Recognition of a Bacterial ATPase Surface by a Three-Segment Minibinder

The target is a bacterial ATPase, or possibly one domain of it. The binder is a 77-residue minibinder built from helices and connecting loops. Every structure here was predicted, and every verdict on binding was derived by computation from how those predicted interfaces scored; nothing was measured.

Target sequence: MKRESWRGSEQWPGHDDGENPNSPYYEKRKYPEPTVCSDCGLVYHKGHWANSQIAPPHSSKEKCPACRRVADRNPGGVVILQGKYLNAHESEILNVAKNQEKLANEHRPLQRIMWTKNNADALEIAVTNFHLARRIGEAIHHAHKGEFEVKYSEGDRFARVYWRREA
Starting binder sequence: MDYLFKIAKFQLYRSENFSDKEAKEIFKVLKKILKKFKKPEAKKSILKFFLELLQNELKKISPNEFIKELEKKAKKQ

The predicted pose of the binder on its target:
């Protein structure tokens, strides 16, 4: 009875930022179709931002919700990685995170890594979407084991993902 | 502008660095600072700095130090 589905948007009533009236990135009116993201080149078509090969000349330009999050420094989730194991395996772990972003790109192109920050024994990965944060943590846990925990903030669709491995 | 202010409030209250009481005090200081500026550009610069200061999950900052940094930023406007 307490089992939860891990199927992305189907398990949550909220929509992507542009489609969610409670999001600060809510798109109150539809853009002309096509509209091209001025920063990343995504194309707004059929009511969604998606990858497209080429936008026609003279397409309207706007900033997509993911690029707006980058400009506002407002992540939808953060992955916090800690422990001595990280020191020896940082490149491998970052590649796992980048692979999750790549896998999302085809169908969920608004889900992306915003930045990474590190200090001596810790790494922070900020992402635009809490589902991507969770998937990154799960993938790192699957590939490298360690301790894994997710904390959700219900008010703003935000997740903090903790992972730790000392040895 | 209004959406950045909304974002700033949400991030402040979701922060694990501050109690609700501390967050309320920080937010009160932010509102007082923003009232002193008429130009949207200055308000936006202060809000973006506020968000940048909040987003460092690897480092903790005390409420007093946070307010001090915010006031320092405001004086440079």
């Amino acid at each position: 009875m307490k089992r939860e589905s891990w199927r992305g948007s189907e398990q949550w009533p909220g929509h992507d930022d542009g489609e969610n009236p409670n999001s600060p990135y809510y798109e109150k009116r539809k853009y002309p179709e096509p509209t091209v993201c001025s920063d990343c080149g995504l194309v707004y078509h059929k009511g969604h931002w998606a990858n497209s090969q080429i936008a026609p000349p003279h397409s309207s330009k706007e900033k997509c919700p993911a690029c707006r999050r980058v400009a506002d420094r407002n992540p939808g989730g953060v992955v916090i990685l800690q422990g001595k194991y990280l020191n020896a395996h940082e490149s491998e772990i970052l590649n796992v995170a980048k692979n999750q972003e790549k896998l999302a790109n085809e169908h969920r192109p608004l889900q992306r890594i915003m930045w990474t920050k590190n200090n001596a024994d810790a790494l922070e990965i900020a992402v635009t979407n809490f589902h991507l944060a969770r998937r990154i943590g799960e993938a790192i846990h699957h590939a490298h084991k360690g301790e894994f925990e997710v904390k959700y903030s219900e008010g703003d669709r935000f997740a903090r993902v903790y992972w730790r491995r000392e040895a | 502008m209004d959406y950045l202010f909304k974002i700033a409030k949400f991030q402040l209250y979701r922060s694990e660095n501050f109690s609700d009481k501390e967050a309320k005090e920080i937010f009160k200081v932010l509102k007082k600072i923003l009232k002193k500026f008429k130009k949207p550009e200055a308000k936006k610069s202060i809000l973006k700095f506020f968000l940048e200061l909040l987003q460092n999950e690897l480092k903790k900052i005390s409420p007093n130090e946070f307010i001090k940094e915010l006031e320092k930023k405001a004086k440079k406007q």

In the predicted complex, the starting design laid helix 1, helix 3 and two loops against the target. On helix 1, the binder's Y3 and L4 rested on the target's D72, I7 on P24 and N74, and Q11 hydrogen-bonded to N74. R14, at the end of that helix, paired with the target's D156 and lay against F158, while E16 in the following loop formed a salt bridge with K151. On helix 3, Q55 lay against the target's R73 and W115. In the loop beyond, E57 formed a salt bridge with R160, and L58 nestled among N118, A122, L123 and E124. Each variant below was built on the incumbent, the best design up to that point.

1. The first variant carried two swaps, K to S at position 6 and N to K at position 56. K6, on helix 1, had no lasting contact with the target; N56, in the loop after helix 3, only brushed the target's K117 and E124. The variant was less likely to bind, by the model, and the starting design remained the incumbent. The prediction did not settle on a reliable placement for the new binder, so no new contacts can be read. A second lysine near K117 might have been unwelcome, but the old contacts explain little, and the two swaps cannot be separated.

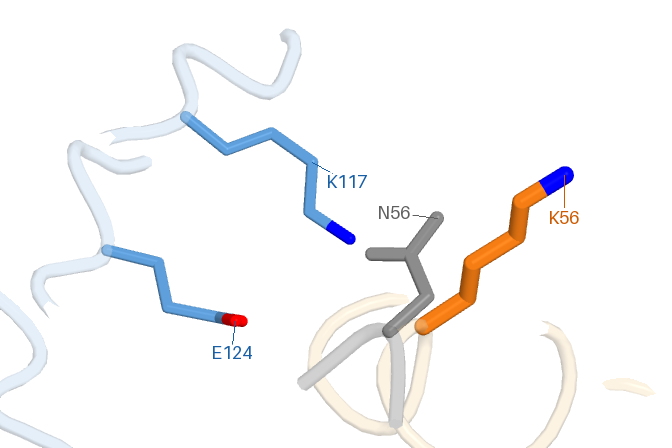
N to K at position 56, with the old side chain in gray, the new one in orange and the target's K117 and E124 in blue. The close-ups each come from a single predicted structure, whose polar contacts are dashed; the text goes by what most predictions agree on, which may be fewer bonds.

2. This variant combined F to H at position 10 with Q to N at position 55. F10, on helix 1, had grazed the target's D156; Q55, on helix 3, had lain against R73 and W115. Predicted affinity increased greatly, and the variant became the incumbent. H10 now hydrogen-bonded to D156. N55 reached the backbone of R73 with its side chain, kept its contact with W115, and gained a hydrogen bond from its own backbone to K117. The binder's Q11 also bonded to the backbone of R73, though E16 lost its salt bridge with K151. Polar side chains probably suited these polar partners better, but the shares of the two swaps are unknown.

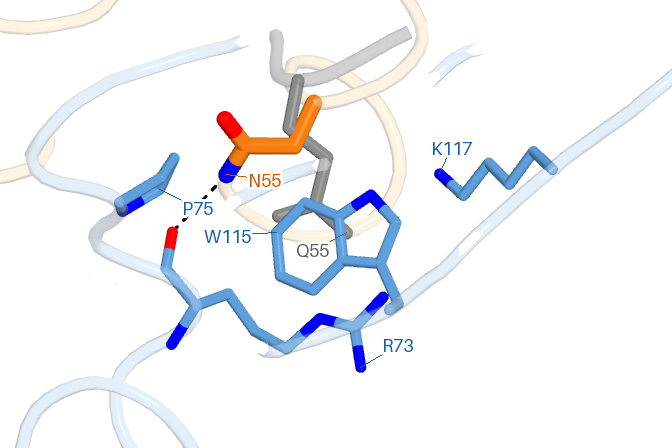
Q to N at position 55, beside the target's R73, P75, W115 and K117.

3. Here the swap was L to S at position 58. In the loop after helix 3, L58 filled a patch formed by the target's K117, N118, A122, L123 and E124. By the model, the variant was less likely to bind than the incumbent, which stayed in place. S58 held no lasting contact, and the whole binder shifted: N55 lost both its bond to the backbone of R73 and its contact with W115, while I7 and K6 moved onto P24. Serine is probably too small and too polar to replace leucine beside A122 and L123.

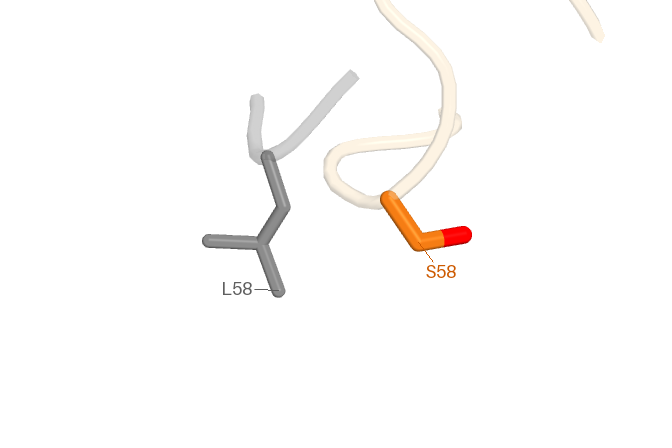
L to S at position 58, with the old binder laid onto the new pose; no target residue is close enough to be drawn.

4. The next swap was R to D at position 14. R14 did several jobs at the end of helix 1: its side chain paired with the target's D156, bonded to the backbone of P75 and lay against F158, and its backbone bonded to R160, whose like charge was close by. Predicted affinity decreased sharply, and the incumbent was kept. No trustworthy placement emerged for the variant. The likely reason is charge: aspartate would set a negative group near D156, where a positive one had been.

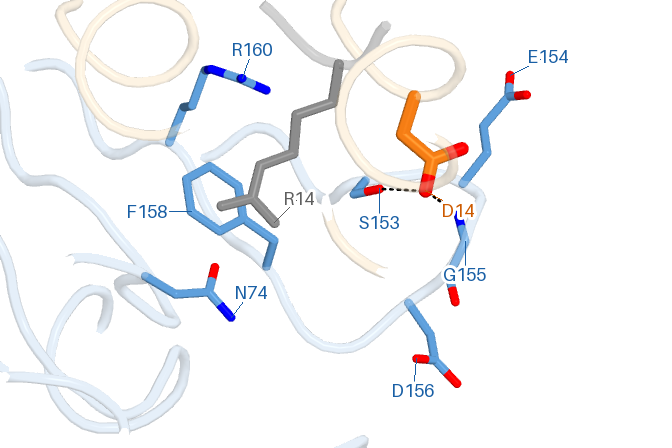
R to D at position 14, near the target's D156, F158 and R160.

5. This variant had K to L at position 48, on helix 3, where the lysine had made only light contact with the target's A71. Predicted affinity was higher than the incumbent's, and the swap was carried forward. L48 lightly touched A71, D72 and R73, and its neighbor L51 came to rest on R73, although R14 lost its bond to the backbone of P75. Leucine may suit this spot because, unlike lysine, it gives up no charge–water contacts when partly buried.

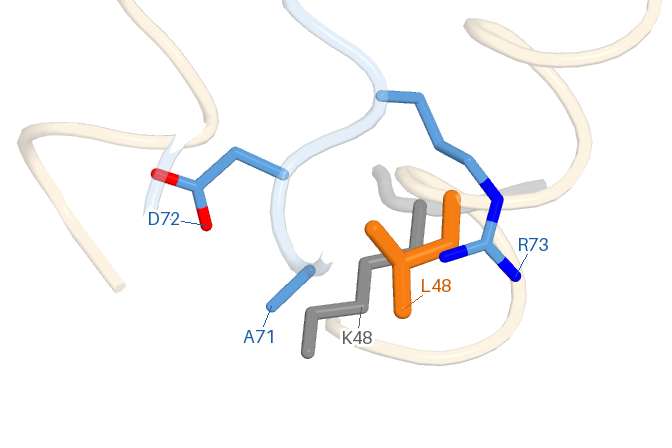
K to L at position 48, beside the target's A71, D72 and R73.

6. Two swaps came together: E to Q at position 52 and L to A at position 58. E52, on helix 3, formed a salt bridge with the target's R73, and L58 still filled its patch around A122 and L123. The variant was far less likely to bind, by the model, so the incumbent stood. Its placement could not be trusted, which leaves no new contacts to compare. Losing a charge beside R73 and losing bulk beside L123 could each have hurt; this pair does not show which mattered.

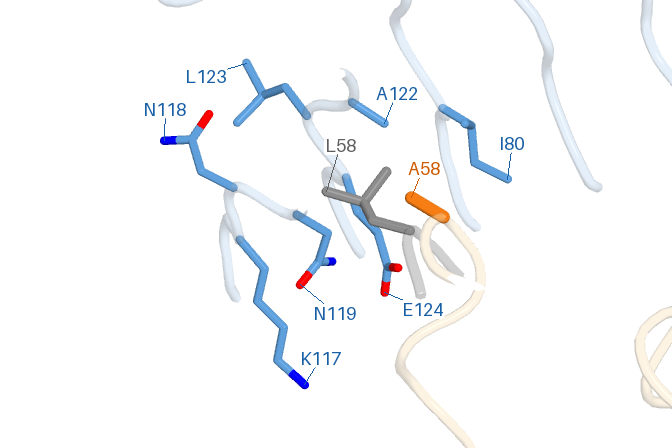
L to A at position 58, near the target's K117, A122, L123 and E124.

7. At position 51, L was exchanged for S. L51, on helix 3, had rested on the target's R73. Predicted affinity increased, and this variant became the incumbent. S51 touched D72 and R73 only lightly, and I7 lost its contact with D72. The contacts thus thinned and do not explain the gain; perhaps a polar side chain was simply more at ease beside two charged residues.

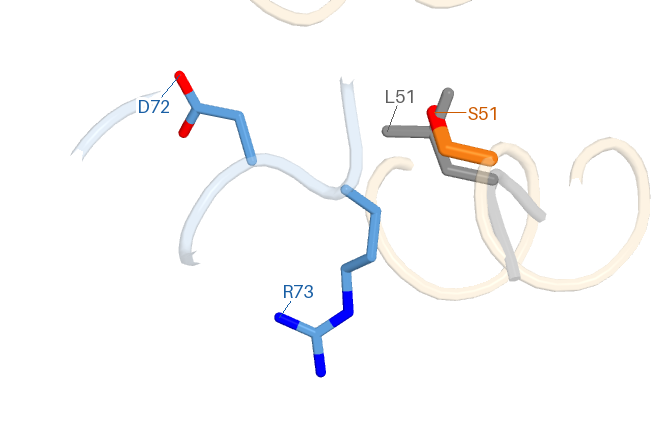
L to S at position 51, beside the target's D72 and R73.

8. Position 14 changed again, this time from R to Y. In the incumbent, R14 lay against the target's F158 and bonded through its backbone to R160. The variant's predicted affinity was far lower, and the incumbent held. Y14 kept the backbone bond but lay against S153 and E154 instead of F158. Y3 gained contact with Y25, while L48 lost R73 and E57 lost its packing against R160. An aromatic ring supplies bulk but not arginine's positive charge, which may be what this partly acidic stretch calls for.

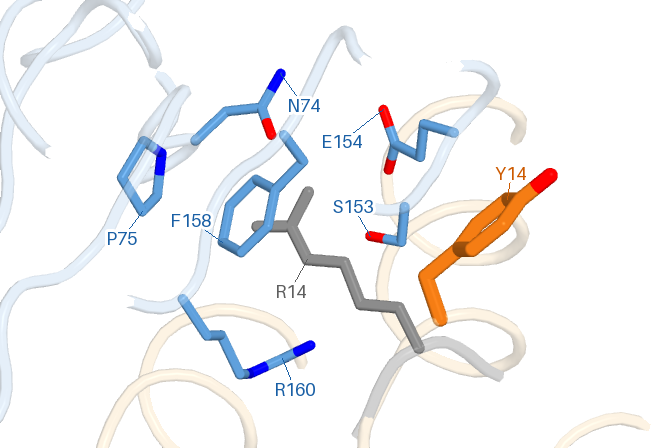
R to Y at position 14, near the target's S153, E154, F158 and R160.

9. L to S at position 58 returned, now joined by N to K at position 64. L58 occupied the same patch as before; N64, on helix 4, had no lasting contact with the target. By the model, the pair was much less likely to bind, and it was set aside. S58 did find partners this time, hydrogen-bonding to N119 and E124, while K64 touched nothing lasting. E57, however, lost its packing against I80 and E124. New polar bonds apparently did not make up for the lost nonpolar contact, although K64's effect was not isolated.

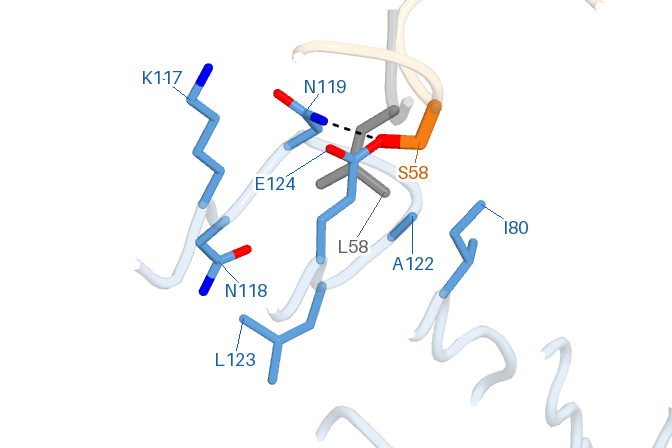
L to S at position 58, near the target's N119, A122, L123 and E124.

10. The swap was E to K at position 25, on helix 2, where the glutamate had no lasting contact with the target. Predicted affinity was essentially unchanged, and the incumbent stayed. K25 made no lasting contact either. Even a full reversal of charge seems to matter little this far from the interface.

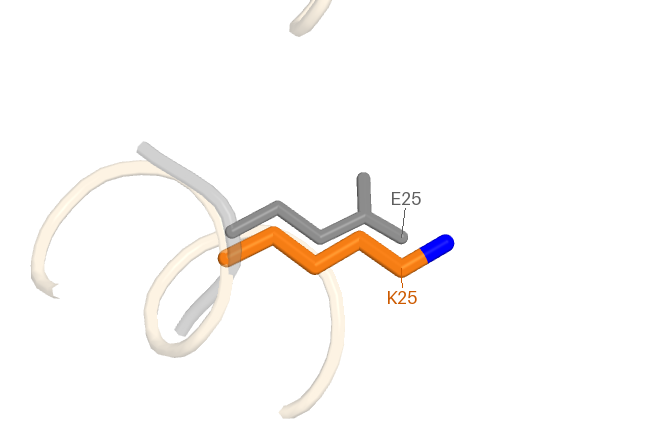
E to K at position 25; no target residue is close enough to be drawn.

11. E to Q at position 52 was now tried alone. E52 had lightly touched the target's R73 and K117. The variant was about as likely to bind as the incumbent, by the model, and was not carried forward. Q52 still grazed R73, while L48 lost its contact there. With so light a touch, the charge probably contributed little. This makes L58A the likelier source of the earlier pair's large loss, though the incumbent had changed in between.

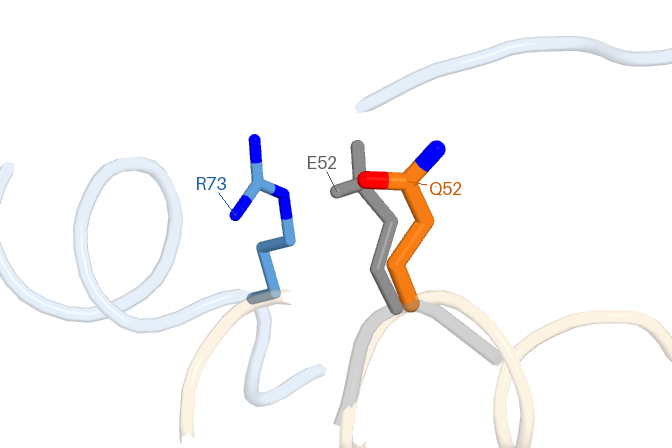
E to Q at position 52, beside the target's R73.

12. This variant joined R to E at position 14 with E to D at position 16. R14 lay against the target's F158; E16, in the loop after helix 1, formed a salt bridge with K151, rested on R160 and hydrogen-bonded to Y162. Predicted affinity fell steeply, leaving the incumbent in place. E14 kept F158 and the backbone bond to R160, and D16 kept Y162 and paired with R160, but lost K151. Aspartate's shorter reach may explain that lost pairing; the overall drop cannot be assigned to either swap.

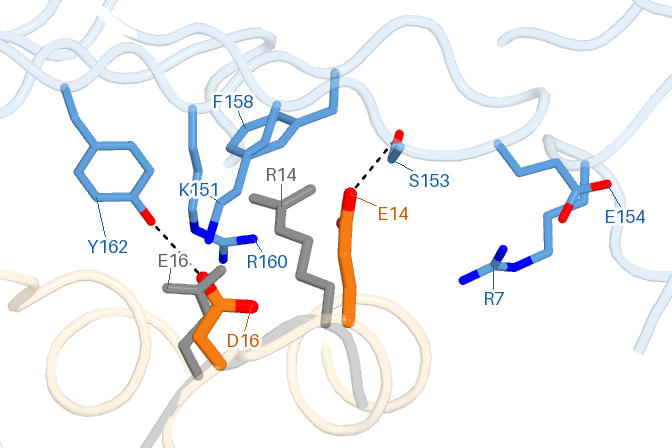
R to E at position 14 and E to D at position 16, near the target's K151, F158, R160 and Y162.

13. Two swaps were combined near the end of helix 3: N to Q at position 55 and E to L at position 57. N55 bonded to the backbone of the target's R73 and lay against P75 and W115. E57 formed a salt bridge with R160, bonded through its backbone to E124, and rested on V78 and I80. The variant was much less likely to bind, by the model, and the incumbent remained. No dependable placement was predicted. Leucine cannot form the salt bridge with R160, a plausible part of the loss, but the pair leaves the shares open.

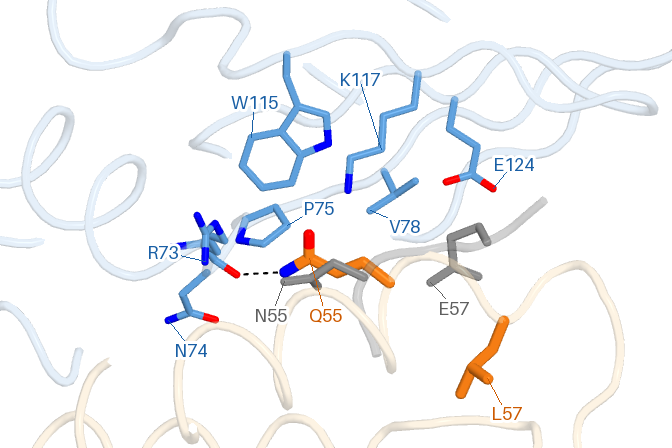
N to Q at position 55 and E to L at position 57, near the target's R73, W115 and E124.

14. R to V was the swap at position 14, where the arginine still lay against the target's F158 and bonded through its backbone to R160. Predicted affinity again dropped by a wide margin, and the incumbent was retained. V14 made only slight contact with S153 and R160. Valine is short and uncharged, so it probably could not replace arginine's reach.

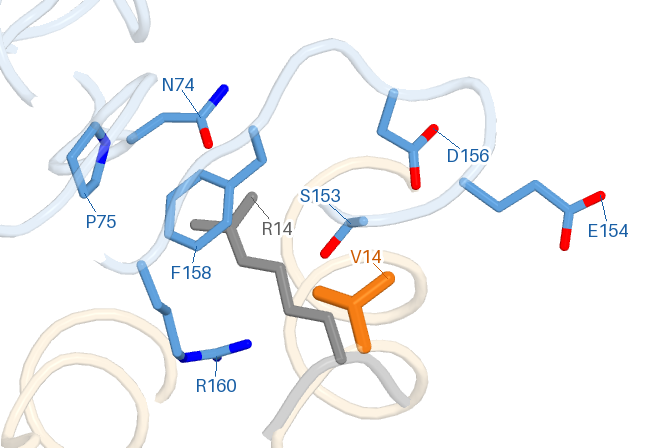
R to V at position 14, near the target's S153, D156, F158 and R160.

15. N to Q at position 55 was tested by itself, with N55 still bonded to the backbone of the target's R73 and resting on P75 and W115. Predicted affinity was lower, and the incumbent was kept. Q55 held on to P75 and W115 but lost the bond to R73, and L48 lost its contact with R73 too. Glutamine carries the same amide on a longer side chain, which may have placed it poorly for that bond.

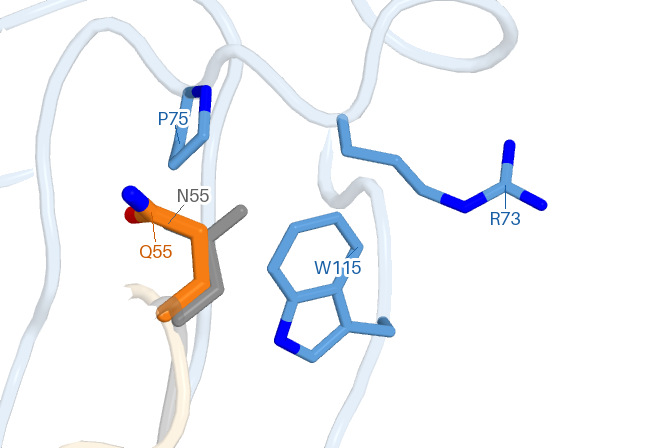
N to Q at position 55, beside the target's R73, P75 and W115.

The best design was therefore the variant with L to S at position 51, which also carried F10H, Q55N and K48L. Its predicted affinity was far higher than the starting design's.

Final binder sequence: MDYLFKIAKHQLYRSENFSDKEAKEIFKVLKKILKKFKKPEAKKSILLFFSELLNNELKKISPNEFIKELEKKAKKQ

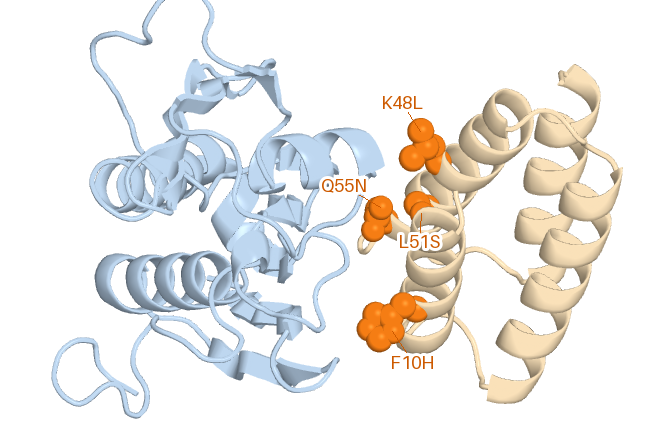
The whole final complex, with the target in pale blue, the binder in pale orange, and the side chains that differ from the start as orange spheres.

What this target wants from a binder

The predictions favor arginine at position 14, beside the target's F158, R160 and nearby acidic residues. Aspartate, tyrosine and valine each brought a large predicted loss alone, as did glutamate alongside a second swap. Keeping the contact with F158 was not enough.

Position 58 favors a large nonpolar side chain against A122 and L123. Serine did worse alone, and both serine and alanine did far worse in pairs; polar bonds to N119 and E124 did not rescue serine.

Position 55 favors asparagine, whose short amide side chain reaches the backbone of R73 while resting on W115. Glutamine was the poorer choice when tested alone.

Near D72 and R73, the predictions favored leucine at 48 and serine at 51, so neither a greasy nor a polar rule covers the whole patch. At 52, glutamate and glutamine were nearly equal.

Acidic residues at 16 and 57 suit the basic K151 and R160, but they were changed only alongside other swaps, so their worth remains an inference. The same doubt applies to histidine at 10, which arrived together with N55. The predictions advise against small or polar replacements at 58 and against losing the positive charge at 14.